# Tuning a minibinder against a MerR family regulator

The starting design is a 64-residue minibinder, two helices joined by a long acidic loop. Its target is a MerR family transcriptional regulator from Chloroflexus, possibly just one domain of it. All structures and outcomes here are computed predictions, and none has been measured in an experiment.

Target sequence: MHIRDLARQTGVSPKTIRYYEQIGLLPPPQRAENNYRCYTQADVERLRFIVGARSLDLSLREIAAILAISDHGEAPCTEMINTLDHHITAIDRRIADLQALRGLLIGLRQQGDQNATLWEDCVCALVRDRVSIAERNAGSDRA

Starting design: GPSFEERLAELLERAAYLFEMFLEDDDDDDDDDDDDDDEDAEEFMALFADLLDEFRDLIREYAQ

Predicted starting complex, target first:
Amino acid sequence: MHIRDLARQTGVSPKTIRYYEQIGLLPPPQRAENNYRCYTQADVERLRFIVGARSLDLSLREIAAILAISDHGEAPCTEMINTLDHHITAIDRRIADLQALRGLLIGLRQQGDQNATLWEDCVCALVRDRVSIAERNAGSDRA
Amino acid sequence: GPSFEERLAELLERAAYLFEMFLEDDDDDDDDDDDDDDEDAEEFMALFADLLDEFRDLIREYAQ
């Protein structure tokens, strides 16, 4: 596939794809006779991983370290395991934050249903109530 | 592990590539869907901020 197809499937611009190739995050692509960059499904998967990791605020250095472990081909050493554990912990924290945000949005949605007339008249009032709902949800975690 | 000079050289090389790819016109591909300069600027700033954070981390490690 061409760089444009890779960009569409991953949401990464061609300039950024070329940058990742230059810094070694992506392997050098094969070139066709007309000097097209040719990419494979493995390139799509690798680039989707990079995109996902960046959306979790991992630095390119951190992403490179994880990819180096994945590319290693042997069982990870203690230092590699510690690197992976660090990233797993950071990801778990972000999952918890996203779950808290999701709970906030569900609460706002429920209050909008209960106050449909108020919702239709004043969206700003519903946004202001967001803080109060977040406080109640954080304190009302009962099994 | 890599020395301070090795890590610094790597970061400087990445900076050079970043500026080359985003601040210079390059016509070596036939894909010209690049019709939104604001998206390129946002992506450049995100990559540059990440690079700056790595520079700061490197300096902090050696300042200890």

On the binder's first helix, R14, Y17, L18 and M21 cover a patch formed by target R18, Y19, Q22 and I23, while F22 rests on target K15 and T16. The second helix sets L47 against target Y19 and Y20, with polar contacts on either side. The loop reaches target R4, R18 and Y36.

Each candidate is made from the best design so far, the parent sequence, and compared with it. Residues belong to the binder unless marked as the target's.

## The first helix and its surroundings

The first candidate, R7G, removes an arginine that lies near the like-charged target R61. Predicted affinity is about the same, so R7 stays. Glycine makes no lasting contact, E54 gains one with target S59, and F22 loses target T16. Any repulsion relieved here seems minor or offset.

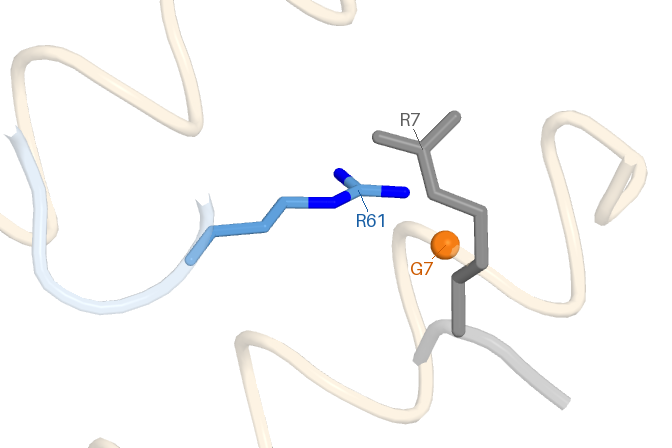
R7G beside target R61, with the old side chain in gray, the new one in orange and the target's residues in blue. These views use one predicted model apiece and draw its polar contacts as dashes; the text counts only contacts that most of the models share.

M21I replaces a methionine lying against target R18, Y19 and Q22. Predicted affinity rises, and I21 enters the parent sequence. Isoleucine keeps those neighbours and adds target K15. Elsewhere, E24 gains a salt bridge to target R18, while D50 loses its hydrogen bond to the backbone of target L60. The stiffer, branched side chain probably fits this patch more snugly.

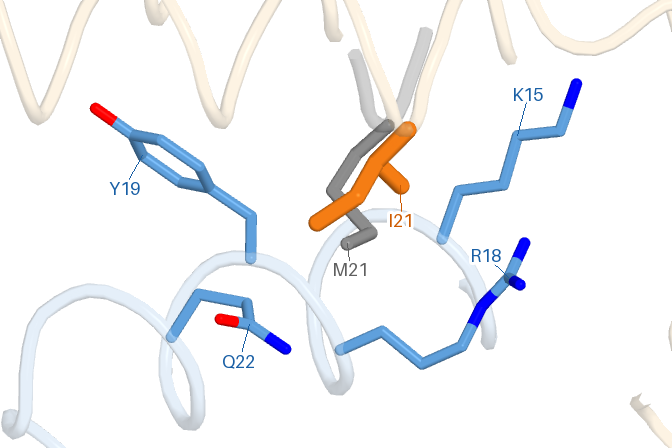
M21I among target K15, R18, Y19 and Q22.

D32Q neutralizes a loop aspartate that grazes target I3. The predicted effect is neutral, and the change is dropped. Glutamine finds no regular partner, suggesting a peripheral position, although E43 gains a hydrogen bond to the backbone of target S13.

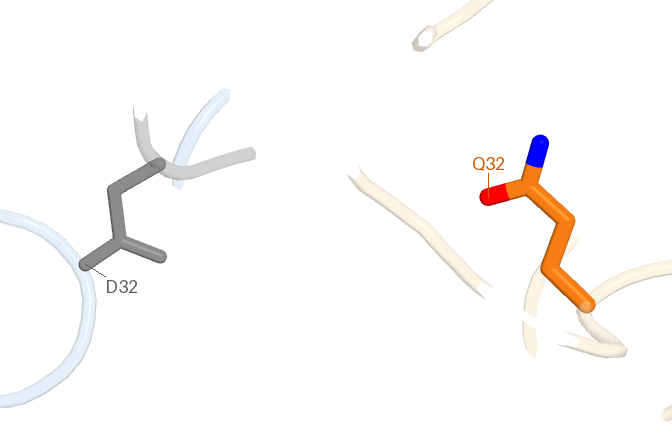
D32Q, with the old binder laid onto the new pose and no target residue close enough to draw.

R14K+Y17I+E39Q+R60E alters R14, which touches target I23, Y17, which lies against target Y19 and Q22, and two residues without steady contacts. Predicted affinity falls sharply, and the parent sequence stands. The candidate has no reliable bound pose. Losing the tyrosine ring is a plausible cause, but the four changes cannot be separated.

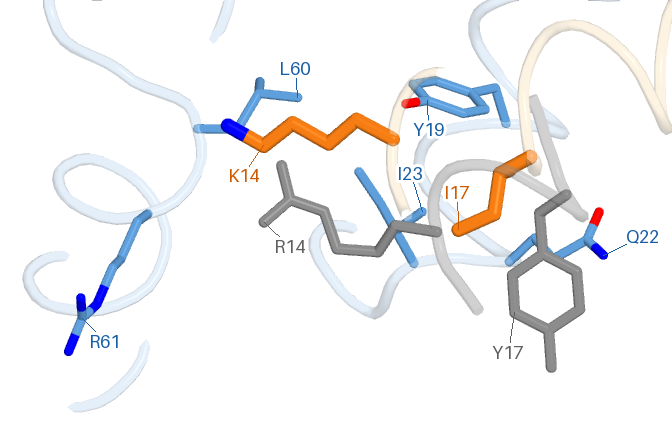
Y17I and R14K with target Y19, Q22, I23, L60 and R61.

R14K+D27E+N-for-D substitution D40N again alters the neighbour of target I23, along with the unengaged D27 and with D40, which forms a salt bridge to target K15. The predicted effect is positive, and all three changes are kept. K14 still touches target I23, E27 stays free, and N40 only brushes target S13 and K15. D50 regains its packing and backbone hydrogen bond with target L60. Better seating of the second helix may outweigh the lost salt bridge, though no single change can be credited.

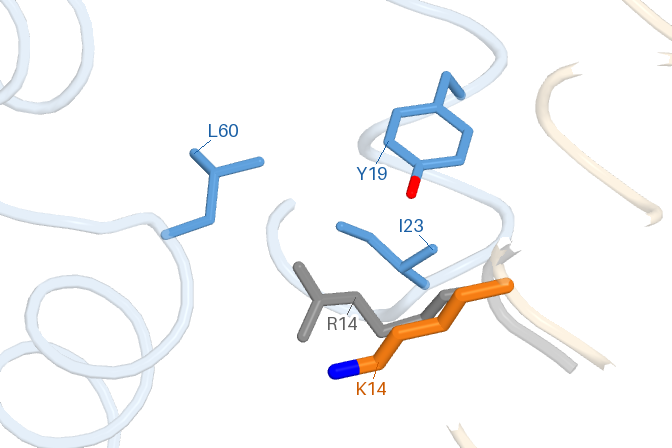
R14K near target Y19, I23 and L60.

Y17E puts a carboxylate in place of the ring that covers target Y19 and Q22. Predicted affinity falls, so Y17 stays. Glutamate keeps target Q22 but loses target Y19, and a new salt bridge from D26 to target R18 does not make up the difference. This single change suggests that aromatic packing matters at position 17.

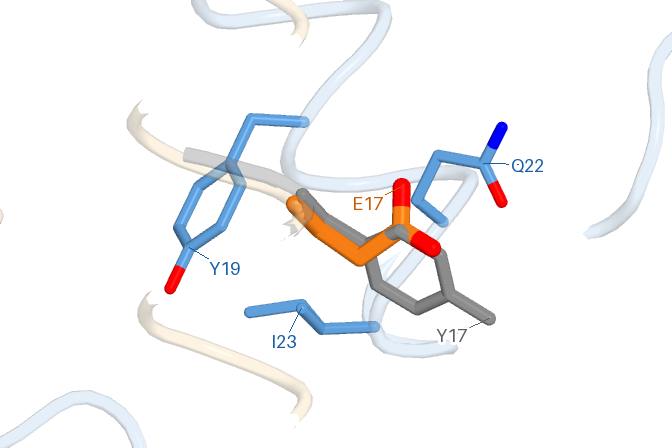
Y17E beside target Y19, Q22 and I23.

## The second helix and the loop

D28F+E39Q+A46D+F55L changes A46, which just reaches target R54, and three residues with no steady target contact. Predicted affinity rises sharply, and this candidate becomes the parent sequence. D46 forms a salt bridge with target R54, while Q39 lies against target S13 and hydrogen-bonds to the backbone of target G11. Unlike a carboxylate, an amide can donate a hydrogen bond to a backbone carbonyl.

Along the same helix, E43 gains a bond to the backbone of target S13, L47 meets target Y20, and D50 meets target R54. The helix appears better anchored. F28 and L55 do not engage the target, but indirect contributions remain possible.

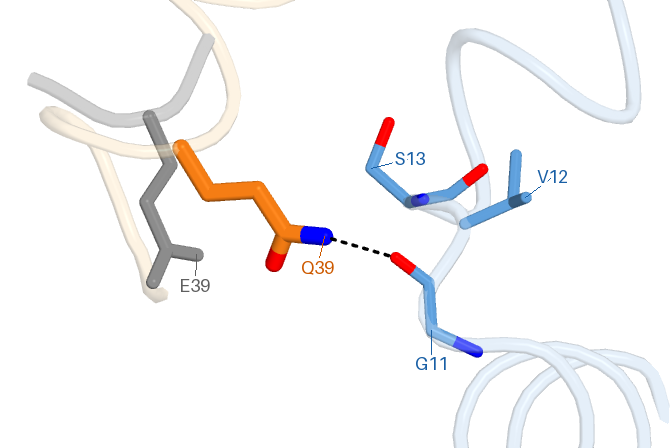
E39Q beside target G11, V12 and S13.

D33T+D34E+E43Q alters D33, which is paired with target R4, the free D34, and E43, which hydrogen-bonds to target S13 and T16. Predicted affinity holds level, and the parent sequence is retained. T33 and E34 only skim target R4, while Q43 keeps the hydrogen bonds and adds one to the backbone of target G11. Position 43 may need hydrogen bonding more than charge, although a gain there could mask a loss in the loop.

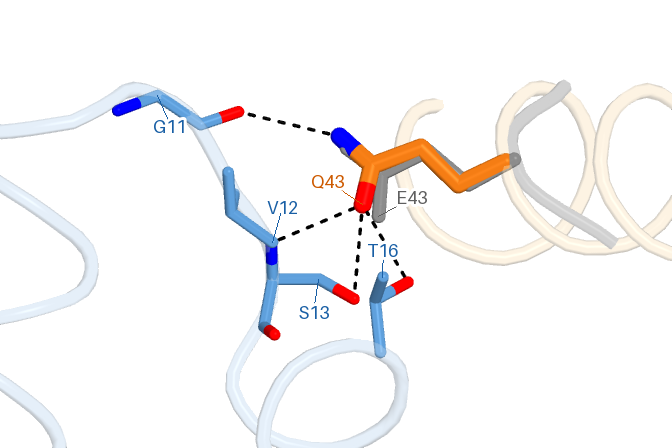
E43Q with target G11, V12, S13 and T16.

F22E+D29W+D32E replaces the phenylalanine resting on target K15 and T16, the unengaged D29, and D32, which now grazes target P14. The predicted effect is strongly negative, and the changes are discarded. E22 keeps a backbone hydrogen bond to target K15 but loses the ring's packing. W29 hardly reaches target R4, and E32 has no partner. The pose shifts, with Q39 slipping off target S13 and the D46 backbone bonding to target R54. Lost nonpolar contact at position 22 is a likely contributor.

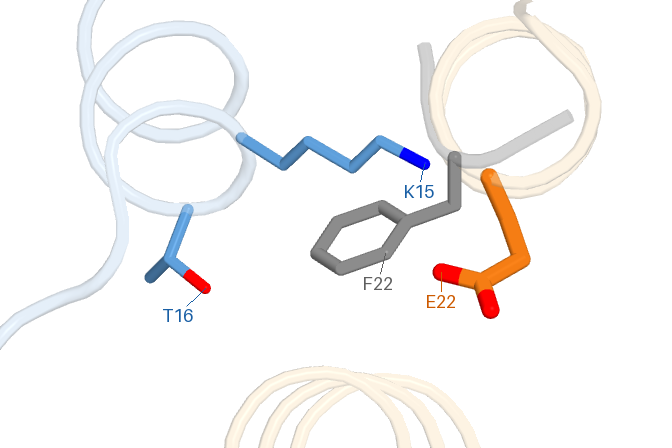
F22E beside target K15 and T16.

Y17D+I21E+E43Y+D46Y spans both helices. Y17 and I21 together cover target K15, R18, Y19 and Q22, E43 bonds to target S13 and T16, and D46 pairs with target R54. Predicted affinity falls steeply, and nothing is kept. No dependable pose emerges. Putting charges at packing positions and bulky rings at polar ones probably mismatches both kinds of surface.

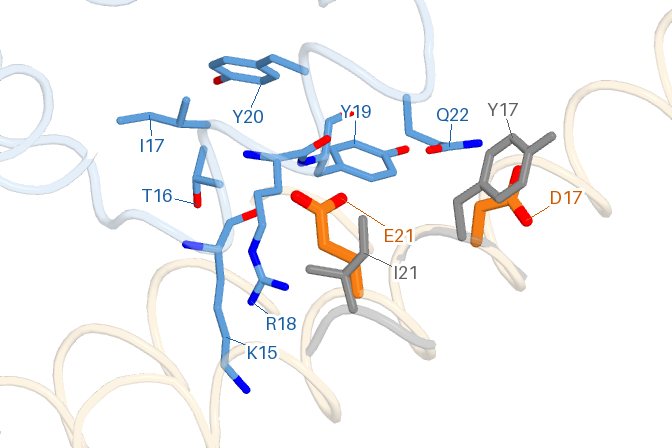
I21E and Y17D laid onto the earlier design's pose, with target residues including K15, R18, Y19 and Q22.

D38E+N40D+D46A changes the free D38, the N40 amide now bonded to target S13, and D46, the partner of target R54. The predicted effect is negative, leaving the parent sequence in place. E38 stays free, D40 recovers the salt bridge to target K15, and A46 scarcely contacts target R54. The binder shifts, and Q39 loses its packing against target S13. Pairing with target K15 apparently cannot replace what is given up.

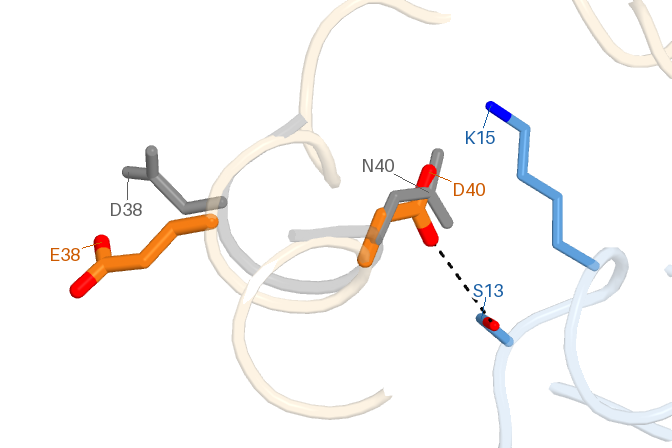
N40D and D38E near target S13 and K15.

## The patch around target Y19 and outlying positions

Y17I+D32A+D34E+E61D replaces the ring over target Y19 and Q22, along with D32 at the edge of target P14 and two acids without steady contacts. There is a large fall in predicted affinity, and the candidate is set aside. It cannot be placed confidently on the target. Position 17 is the main suspect, since the others had little contact to lose.

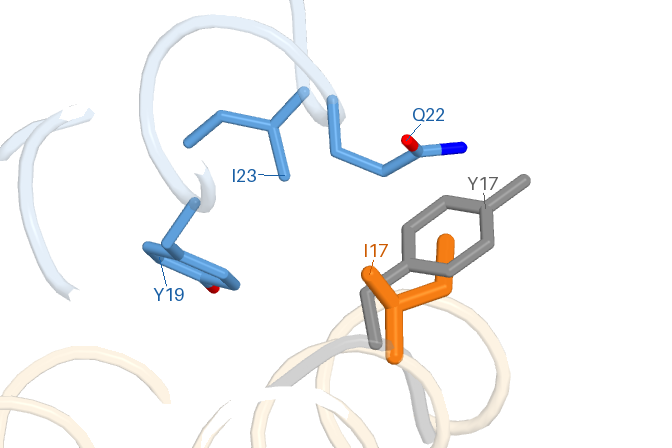
Y17I laid onto the earlier design's pose, beside target Y19, Q22 and I23.

I21M+E27D+Q39E restores three starting residues. In the parent sequence, I21 touches target K15, R18 and Y19, E27 now pairs with target R18, and Q39 engages target G11 and S13. Predicted affinity falls a long way, so the reversals are dropped. M21 loses target K15, D27 lacks the salt bridge, E39 merely grazes target G11, and N40 loses its bond to target S13. Several losses probably add up, and even the conservative step from glutamate to aspartate may cost useful reach.

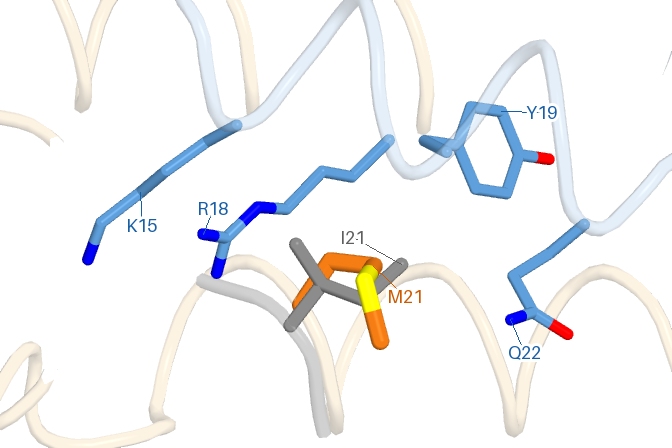
I21M among target K15, R18, Y19 and Q22.

E13R reverses the charge of a first-helix residue with no steady target contact. Predicted affinity is essentially unchanged, and E13 stays. Arginine finds no partner either, as expected for a position outside the interface.

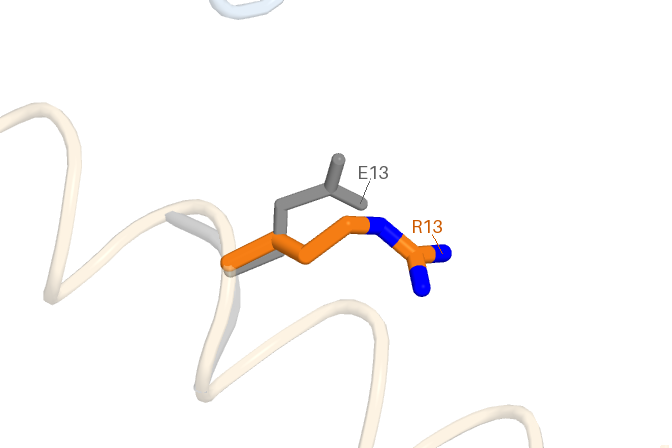
E13R, with no target residue close enough to draw.

Y17I+D30E+D35E changes the tyrosine against target Y19 and Q22 and lengthens two unengaged loop acids. The predicted effect is large and negative, and none of the changes is adopted. Again there is no trustworthy pose. With such mild accompanying changes, the result suggests that a short, branched hydrophobe cannot substitute for the flat ring, although Y17I is never tested alone.

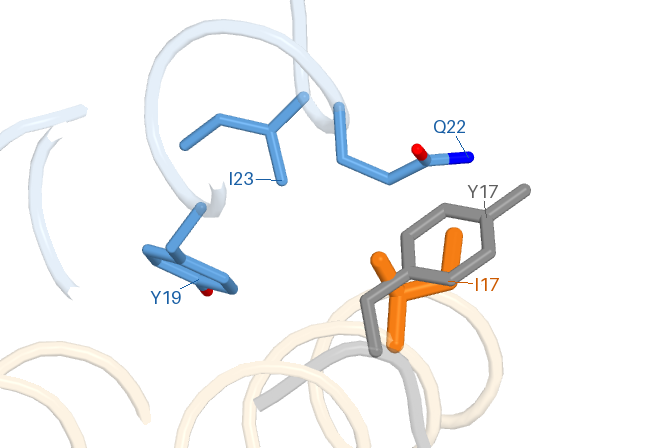
Y17I with target Y19, Q22 and I23, shown on the earlier design's pose.

I21D+D29H+D46W+E54V alters I21, which sits on target K15, R18 and Y19, the free D29, and the acids paired with target R54 and R61. Predicted affinity falls heavily, and the parent sequence remains. The pose is too uncertain to read contacts from. A likely explanation is that the candidate puts a charge into a packed site while removing the partners of both arginines.

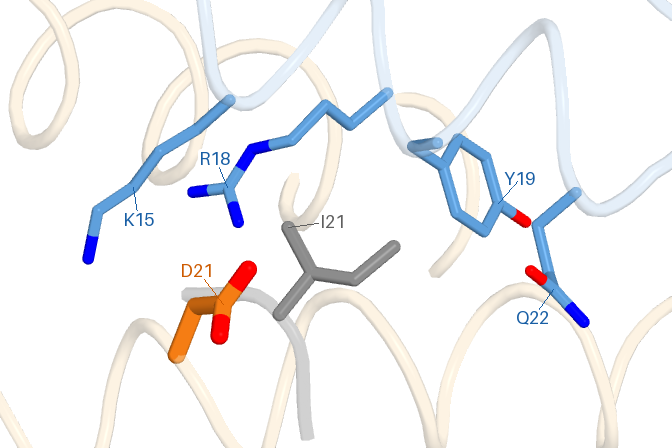
I21D laid onto the earlier design's pose, among target K15, R18, Y19 and Q22.

## The whole interface

The best design carries R14K+M21I+D27E+D28F+E39Q+D40N+A46D+F55L, and its predicted affinity is far above that of the starting design. Its interface is modelled with confidence.

Final design: GPSFEERLAELLEKAAYLFEIFLEDDEFDDDDDDDDDDQNAEEFMDLFADLLDELRDLIREYAQ

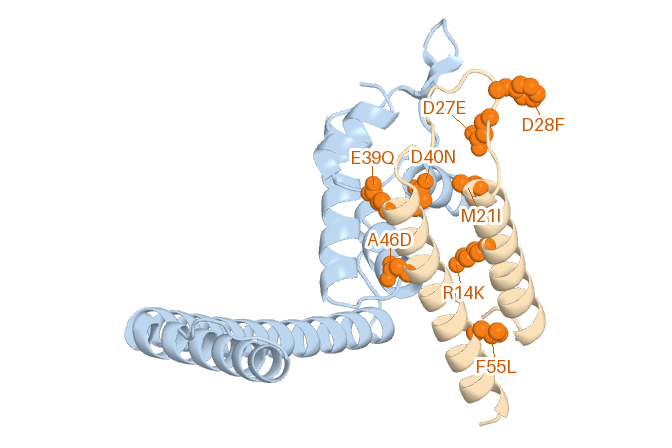
The final complex, with the target in pale blue, the binder in pale orange and side chains that differ from the start as orange spheres.

The predictions favor a nonpolar centre over target Y19 and its neighbours. The clearest evidence supports tyrosine at position 17 and isoleucine at 21. Phenylalanine at 22 has support from a combined change, while L18 and L47 complete the patch but are never varied.

Around that centre, the predictions favor two kinds of polar side chain. Near target G11, S13 and T16, they favor hydrogen bonding, with amides at 39 and 40 and glutamate or glutamine at 43. Opposite the target's arginines, they favor acids: D46 and D50 for target R54, E54 for target R61, and E27 for target R18. These preferences rest on modelled contacts and grouped changes, so they are less certain.

Positions 7, 13 and 32 tolerate the single changes tried. The predictions argue against acids at 17, 21 or 22, against isoleucine in place of the ring at 17, and against giving up the acid at 46.